User: The target is an anti-sigma factor antagonist from Thermotogales: MQKSVMGDVVKFVIPEELELTNAQQIKKMIYEDAFEKGFKKVILDFSKTKYIDSTGLGVMVAIHKQALMNAGAVVFLHLDSNIKNLLKMTALDRILNIYDNEEEAVEFLNK

The starting design is an 87-residue minibinder: MKSRRELALELFREQGPFAIQVRRNLMRNPGIEPSSRRFAERFLRRHFSRLREGLEDPEEFDRLIDAQPDLSPEEKAAIKRFARSPQ

In silico complex, binder last:
């Protein structure tokens, strides 16, 4: 999983699928490489992601909650329209920080 | 160590509420864009097939779905059909 650091913001590029077989490993990597290292500003880049299952959705919610618990935030960047519609069906679009522009995502995290 | 059945029940407890909301929204929104419908149906089919397969006993799966207080009879029937559909 690709990671990059931009000052006090860390970005992870999510793979083509986020689902049962990889979701817990991806969550662990984000916890270890962001939250445990003291990053409070996280971008999850979904530009390559075409599918999520219910386990993947649960990981997105868990990461969102953990960032808030650490007095920070996570942004979900470049979500496919099908994934956005799934989030609308679950009302998570009103809770999660969703952006289609990285500069705006960084501006949000710097507030 | 968790059994297959315990893992399936954990999946349903933790993520089942999202799957139920998706099922309900698909039933309430017949005009949804076709690609979004197919994506959501795949999401539902994957979730409930894993639950059914993890329980192994189709009667236990049906009883679990029937016991859900927040589901209408129509929603229960739809979930059972999705869990058994290969498509």
């Amino acid at each position: 999983m690709q990671k990059s650091v931009m000052g006090d913001v860390v970005k992870f590029v999510i793979p083509e699928e986020l689902e049962l077989t990889n979701a817990q490993q991806i969550k662990k990597m984000i916890y270890e490489d962001a939250f445990e290292k003291g990053f409070k500003k996280v971008i999850l880049d979904f530009s390559k992601t075409k599918y999520i299952d219910s386990t993947g959705l649960g990981v997105m919610v868990a990461i969102h909650k953990q960032a808030l618990m650490n007095a920070g935030a996570v942004v979900f960047l470049h979500l496919d329209s099908n994934i956005k519609n799934l989030l609308k069906m679950t009302a998570l679009d009103r809770i999660l920080n969703i952006y289609d522009n990285e500069e705006e995502a960084v501006e949000f995290l710097n507030k | 160590m968790k059994s297959r059945r315990e893992l399936a029940l954990e999946l349903f407890r933790e993520q089942g509420p999202f799957a139920i909301q998706v099922r309900r929204n698909l039933m309430r929104n017949p005009g949804i864009e076709p690609s979004s419908r197919r994506f959501a149906e795949r999401f539902l089919r994957r979730h409930f097939s894993r639950l059914r397969e993890g329980l192994e006993d189709p009667e236990e799966f049906d009883r679990l779905i029937d016991a859900q207080p927040d589901l209408s009879p129509e929603e229960k029937a739809a979930i059972k059909r999705f869990a058994r559909s290969p498509q």

Where do they meet?

Expert: The binder's first two helices cover a hydrophobic patch formed by target Leu57, Val61, Ile83, Leu86, Met89 and Leu92. Around it lie polar target residues, including Glu17, Asp53, Ser54, Asn82 and Asn85. All structures and binding effects here are computed estimates, untested by experiment.

User: In the binder, Phe18 rests against target Leu57, Val61, Thr90 and Leu92, Ser36 hydrogen-bonds to target Asn82 and Asn85, and Arg50 meets target Leu20 and Asp53. What does F18I/S36Q/R50K do to binding?

Expert: Negative, and strongly so in the prediction, so the start remains our reference, the best design so far. Binder Ile18 loses target Val61 and Leu92, Gln36 keeps only its backbone hydrogen bond, and Lys50 lacks arginine's salt bridge. Any of these losses could contribute.

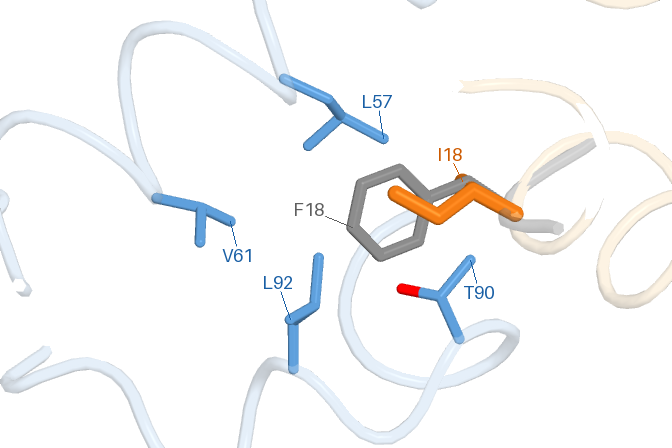
F18I, with the old side chain gray, the new one orange, and target Leu57, Val61, Thr90 and Leu92 blue. Dashes in these pictures mark polar contacts in a single prediction; some don't hold up in repeat predictions, and the text doesn't count them.

User: Binder Leu11 grazes target Ser54 and Thr55, Glu33 grazes target Asn85, and Ala40 sits against target Met89. Is L11M/E33T/A40T beneficial?

Expert: No, it is predicted to be inconsequential. Binder Thr40 still meets Met89. Binder Gln15 loses its hydrogen bonds to target Ser54 and Thr55, suggesting that they are dispensable.

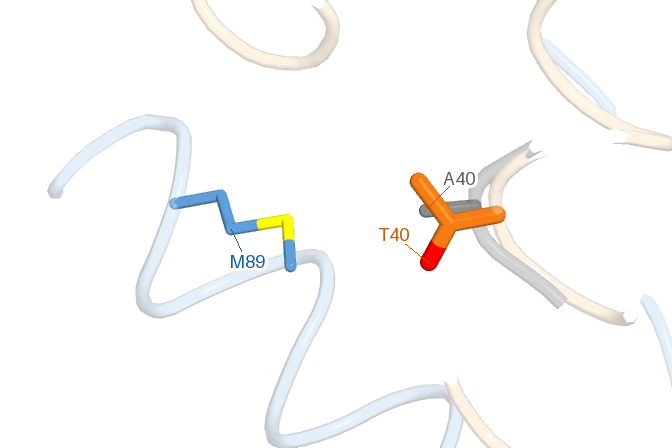
A40T beside target Met89.

User: Binder Gln15 makes those bonds in the reference, while Asn25 leans on target Met89. Is Q15L/N25E a gain or a loss?

Expert: A predicted loss. Binder Leu15 contacts target Ser54 and Gly58, and Glu25 stays on Met89. Elsewhere, binder Phe18 loses target Val61, and binder Arg42 its salt bridge to target Glu17. Neither replacement can be blamed alone.

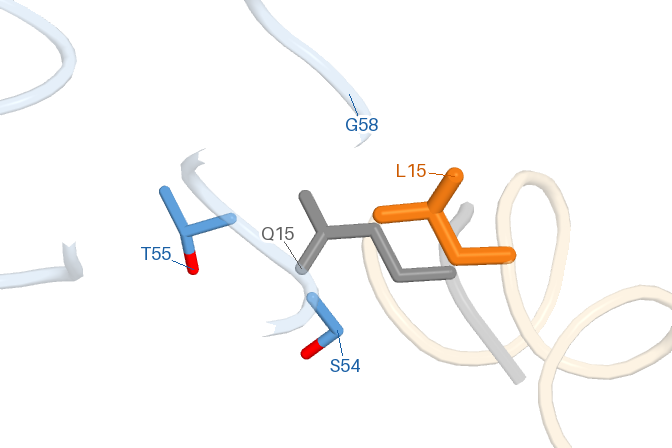
Q15L with target Ser54, Thr55 and Gly58.

User: Binder Phe18 covers the hydrophobic patch, Gln21 touches target Thr90, and Ala40 touches target Met89. Would F18H/Q21S/A40D raise or lower binding relative to the reference?

Expert: Lower it sharply, the prediction says. No reliable bound arrangement emerges, so the new contacts are unknown. Polar histidine and charged aspartate plausibly suit this greasy surface poorly.

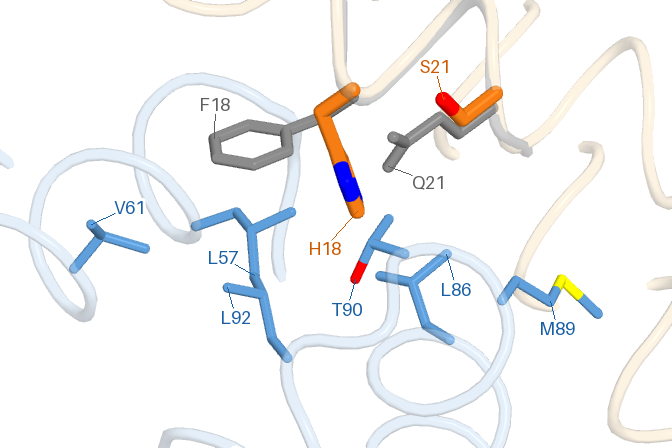
F18H/Q21S overlaid on the reference pose, near target Leu57, Val61, Thr90 and Leu92.

User: What is the effect of F18M/S35R, which replaces the same ring and a serine hydrogen-bonded to target Asn82?

Expert: Negative, as modeled. Binder Met18 reaches only target Leu57, and Arg35 merely brushes Asn82. A flexible chain may cover the patch less well than a ring, though the lost hydrogen bond could also matter.

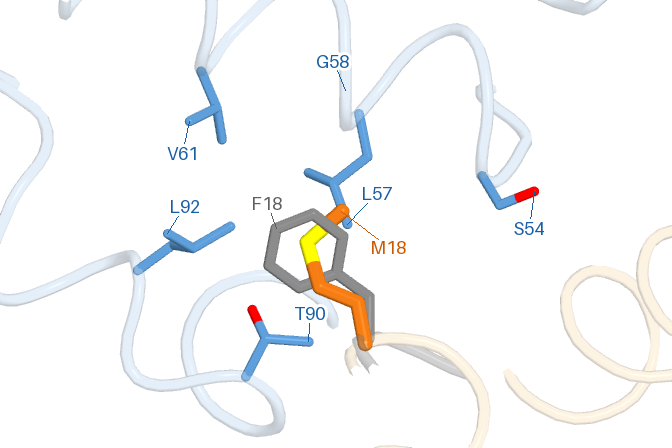
F18M among target Leu57, Val61, Thr90 and Leu92.

User: Binder Leu11 skims target Ser54 and Thr55, Ala40 meets target Met89, and Arg50 pairs with target Asp53. Can L11I/A40Y/R50E be regarded as beneficial?

Expert: No, it is predicted to be highly detrimental, with no dependable placement of the binder. Glutamate may repel Asp53, and tyrosine may be too bulky for alanine's space.

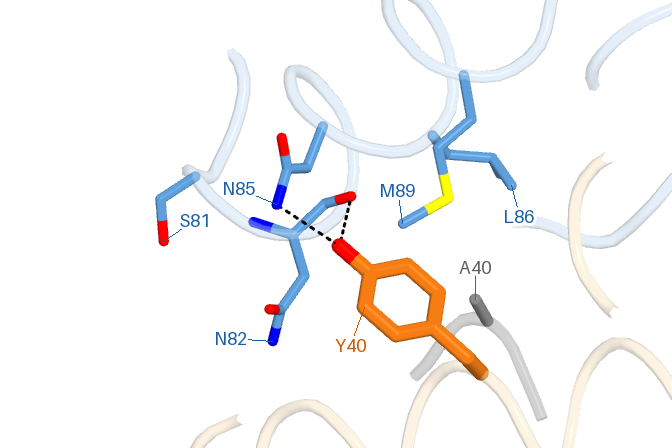
A40Y near target Asn85, Leu86 and Met89.

User: Binder Gln21 lies against target Thr90, while Arg42 pairs with target Glu17 and rests on target Tyr51. Is Q21Y/R42I a gain or a loss?

Expert: Seemingly a large loss, and the modeled complex is too uncertain to explain it. Added bulk on the first helix and lost charge on the second are both candidates.

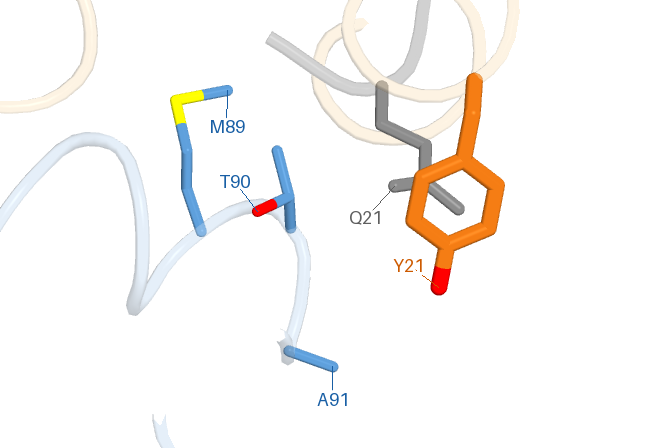
Q21Y beside target Met89, Thr90 and Ala91.

User: Would L11F/A40E raise or lower binding? Again, the leucine skims target Ser54 and Thr55, and the alanine meets target Met89.

Expert: Lower it greatly, by prediction. Binder Phe11 remains peripheral, while Glu40 contacts target Leu86 and Met89 and hydrogen-bonds to the Leu86 backbone. Taking a carboxylate out of water and placing it among hydrophobic residues probably costs more than the new contacts repay.

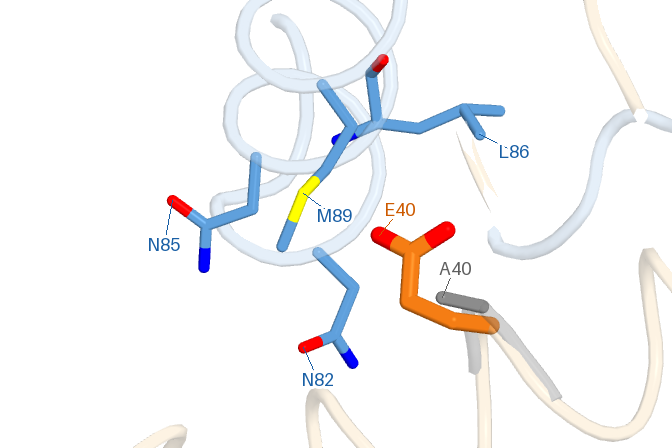
A40E with target Leu86 and Met89.

User: Binder Gln15 hydrogen-bonds to target Ser54 and Thr55, and Phe18 spans target Leu57, Val61, Thr90 and Leu92. What is the effect of Q15E/F18Y?

Expert: Positive in the prediction, and this design becomes the reference. Binder Glu15 bonds to the same two residues, and Tyr18 keeps the ring's contacts except Val61. The patch appears to accept either ring, but the contacts do not explain the gain.

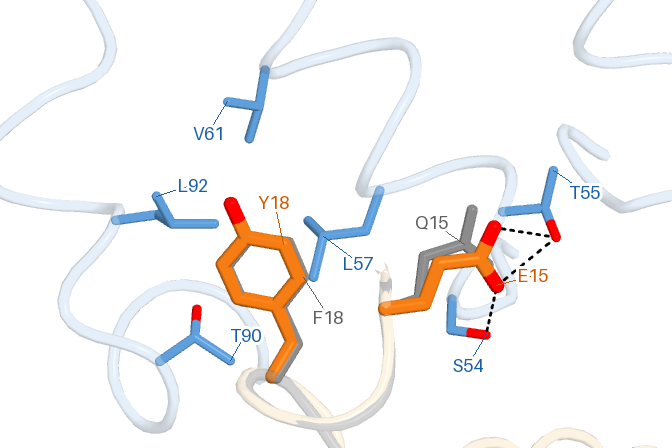
Q15E/F18Y with target Ser54, Thr55, Leu57 and Thr90.

User: On the binder's second helix, Ser35 hydrogen-bonds to target Asn82, and Ser36 to target Asn82 and Asn85. Is S35E/S36G beneficial?

Expert: No, it is computed to be detrimental. Binder Glu35 keeps a bond to Asn82, but Gly36 hardly reaches either asparagine, and binder Ile32 leaves target Met89. Glycine removes a useful hydroxyl and may also loosen the helix.

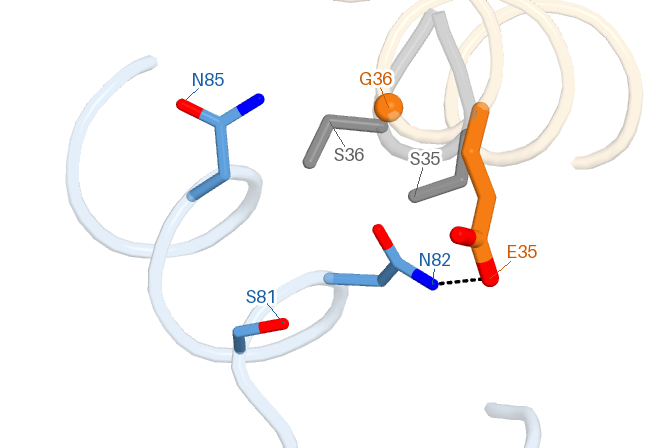
S35E/S36G beside target Ser81, Asn82 and Asn85.

User: Binder Gln21 touches target Thr90, Ser35 bonds to target Asn82, and Phe39 nestles among target Tyr51, Ile52, Asn82, Ile83 and Leu86. Is Q21H/S35H/F39E a gain or a loss?

Expert: A large predicted loss, leaving no trustworthy binding geometry. Putting a charge in the ring's largely hydrophobic pocket is the likeliest cause, although that replacement is not tested alone.

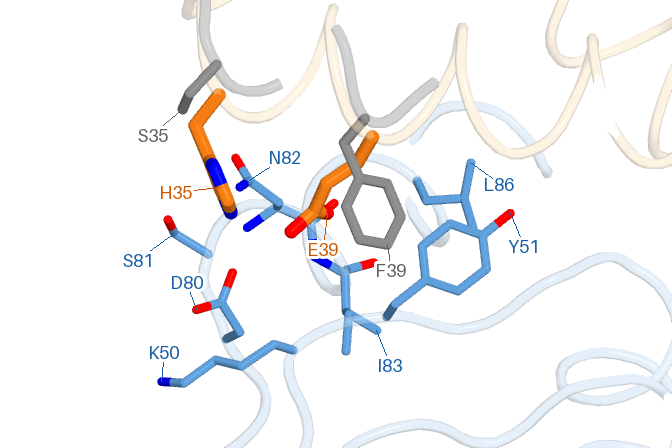
S35H/F39E overlaid on the reference pose, near target Tyr51, Asn82, Ile83 and Leu86.

User: Binder Glu15 bonds to target Ser54 and Thr55, Gln21 touches target Thr90, and Arg23 has no lasting target contact. Would E15L/Q21S/R23L raise or lower binding?

Expert: Raise it, by prediction, making this the new reference. Binder Leu15 lies against target Ser54 and Gly58, Ser21 hydrogen-bonds to the target's Met89 backbone, and Leu23 stays unengaged. Binder Arg42 loses its salt bridge. Leucine may fill the space beside glycine, but it also appears in the unfavorable Q15L/N25E, so the credit belongs to the combination.

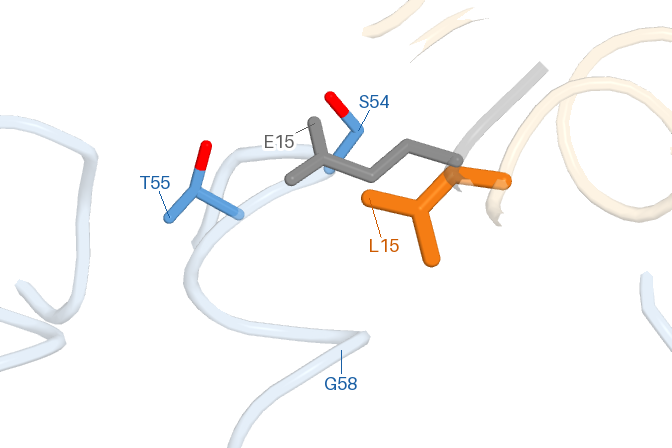
E15L with target Ser54, Thr55 and Gly58.

User: Binder Leu15 now covers target Ser54 and Gly58, Ser36 bonds to the two target asparagines, and binder Gly54 makes no steady contact. What is the effect of L15N/S36L/G54A?

Expert: Negative, as computed. Binder Asn15 loses Gly58, and Leu36 touches target Asn85 and Met89 without hydrogen bonds. Binder Ser21 also loses its bond to Met89. As with glycine, removing the hydroxyl at binder position 36 may be costly.

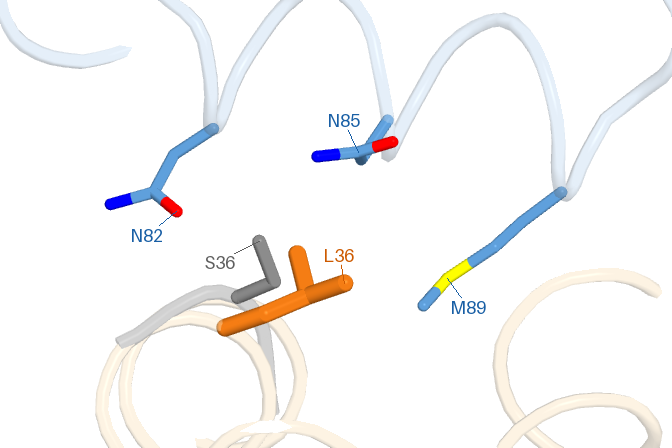
S36L near target Asn82, Asn85 and Met89.

User: In this reference, binder Asn25 bonds to the target's Met89 backbone, and Phe43 lies across target Asp53, Ser54, Leu57 and Leu86. Is N25I/F43N beneficial?

Expert: No, it is expected to be severely detrimental, and the binder cannot be placed with confidence. A small polar residue probably leaves the center of the patch unfilled, while isoleucine has no side-chain hydrogen bond to offer.

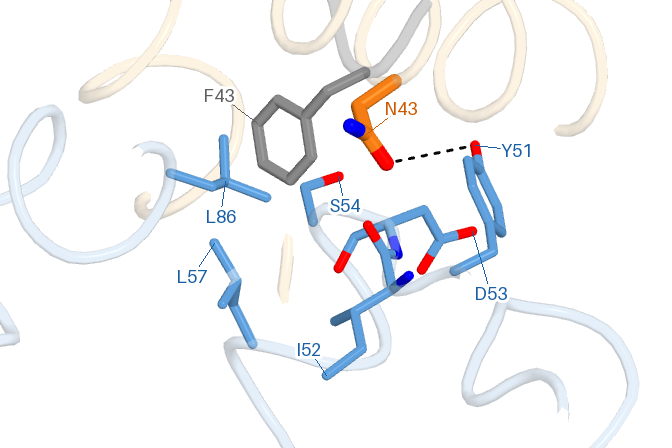
F43N among target Asp53, Ser54, Leu57 and Leu86.

User: Binder Leu15 meets target Ser54 and Gly58, Tyr18 covers the patch around target Leu57, and Phe39 contacts target Tyr51, Asn82, Ile83 and Leu86. Is L15T/Y18F/F39Y a gain or a loss?

Expert: Seemingly a loss, going by the prediction. Binder Thr15 loses Gly58, Phe18 matches tyrosine's contacts, and Tyr39 adds a hydrogen bond to the target's Ile52 backbone. Burying that hydroxyl may carry a cost, and threonine suits helices less well than leucine, but the cause is unresolved.

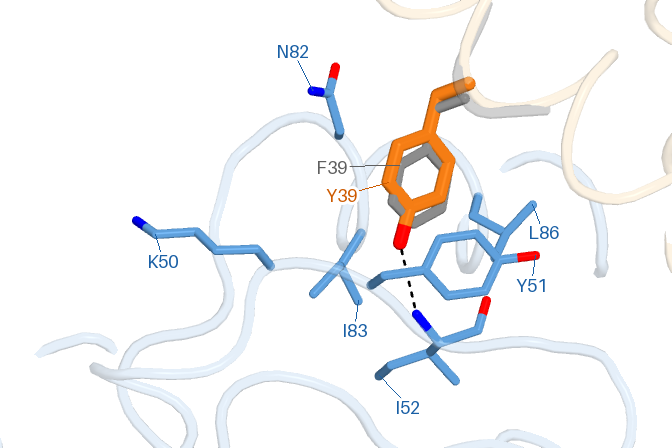
F39Y with target Tyr51, Ile52, Ile83 and Leu86.

User: Binder Asn25 and Ala40 both touch target Met89, while Glu56 sits in a loop without steady target contact. Would N25E/A40G/E56D raise or lower binding?

Expert: Neither; predicted binding is about the same, and the reference stands. Binder Glu25 touches Met89 without the hydrogen bond, and Gly40 only grazes target Leu86. Binder Leu26 now settles against Met89, perhaps compensating.

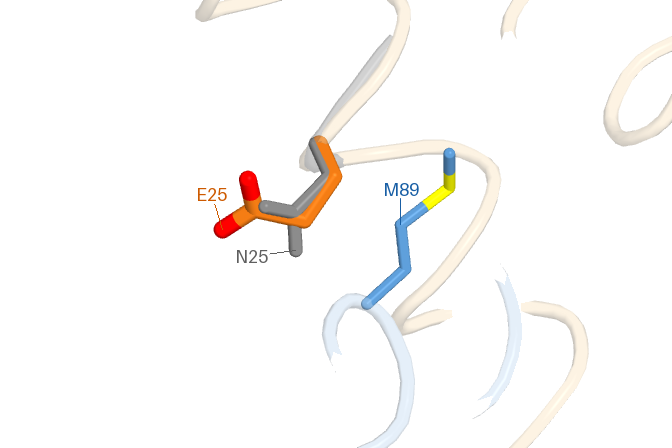
N25E beside target Met89.

User: Binder Leu15 touches target Ser54 and Gly58, Ser21 bonds to target Met89, and binder Phe82 has no stable target contact. What is the effect of L15Q/S21K/F82L?

Expert: Neutral in the prediction, so it is not carried forward. Binder Gln15 touches only Ser54, and Lys21 rests on target Thr90. Neither the Gly58 contact nor the serine's hydrogen bond seems indispensable.

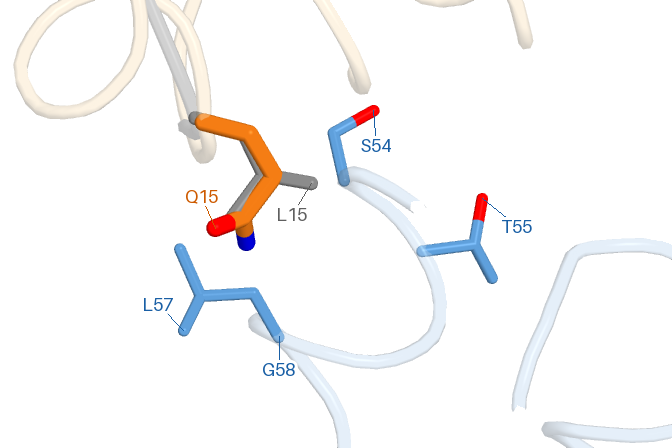
L15Q near target Ser54, Thr55, Leu57 and Gly58.

User: Binder Leu26 brushes target Met89, Phe39 fills the pocket beside target Ile83, and Arg42 rests on target Tyr51. Is L26I/F39Y/R42V beneficial?

Expert: No, it is modeled as detrimental. Binder Ile26 engages Met89 and Val42 keeps Tyr51. Binder Tyr39 again bonds to target Ile52 but loses Ile83, and binder Ser36 loses its backbone bond to target Asn82. Both designs containing F39Y fall behind, hinting that the pocket prefers phenylalanine, though each carries other replacements.

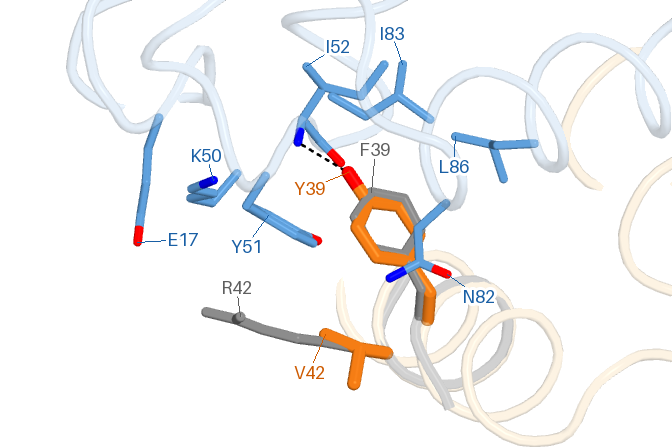
F39Y/R42V with target Glu17, Tyr51, Ile52 and Ile83.

User: Which design is best overall?

Expert: The one carrying Q15L/F18Y/Q21S/R23L, which is predicted to bind far better than the start, with a confidently modeled interface: MKSRRELALELFRELGPYAISVLRNLMRNPGIEPSSRRFAERFLRRHFSRLREGLEDPEEFDRLIDAQPDLSPEEKAAIKRFARSPQ

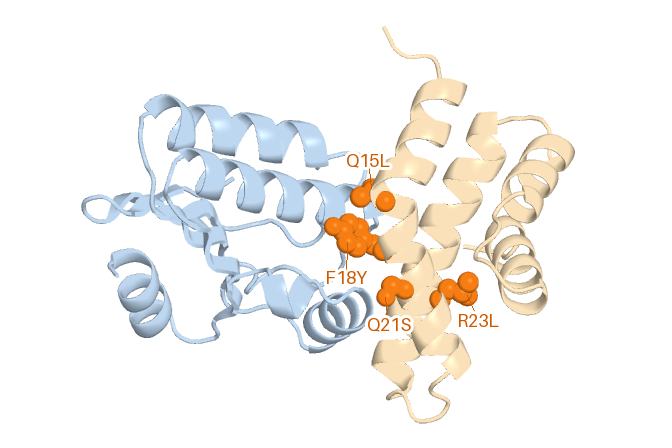
The final complex, with the target pale blue, the binder pale orange, and side chains that differ from the start as orange spheres.

User: What does this target want from a binder?

Expert: The predictions favor three aromatic binder residues over the hydrophobic patch: tyrosine or phenylalanine at 18, and phenylalanine at 39 and 43. Binder Val22, Ile32 and a small, uncharged residue at 40 surround target Met89. At the rim, they favor binder Ser35 and Ser36 at the target's Asn82 and Asn85, binder His47 at target Ser54, and binder Arg50 opposite target Asp53. Binder Leu15 and Ser21 belong to the best combination, though both positions accept alternatives.

The predictions disfavor designs with acidic residues at binder positions 39, 40 or 50, bulk at 40, no serine at 36, or any of the three large rings removed. An extra hydrogen bond does not guarantee a gain. Because every design changes several residues at once, these preferences remain inferences.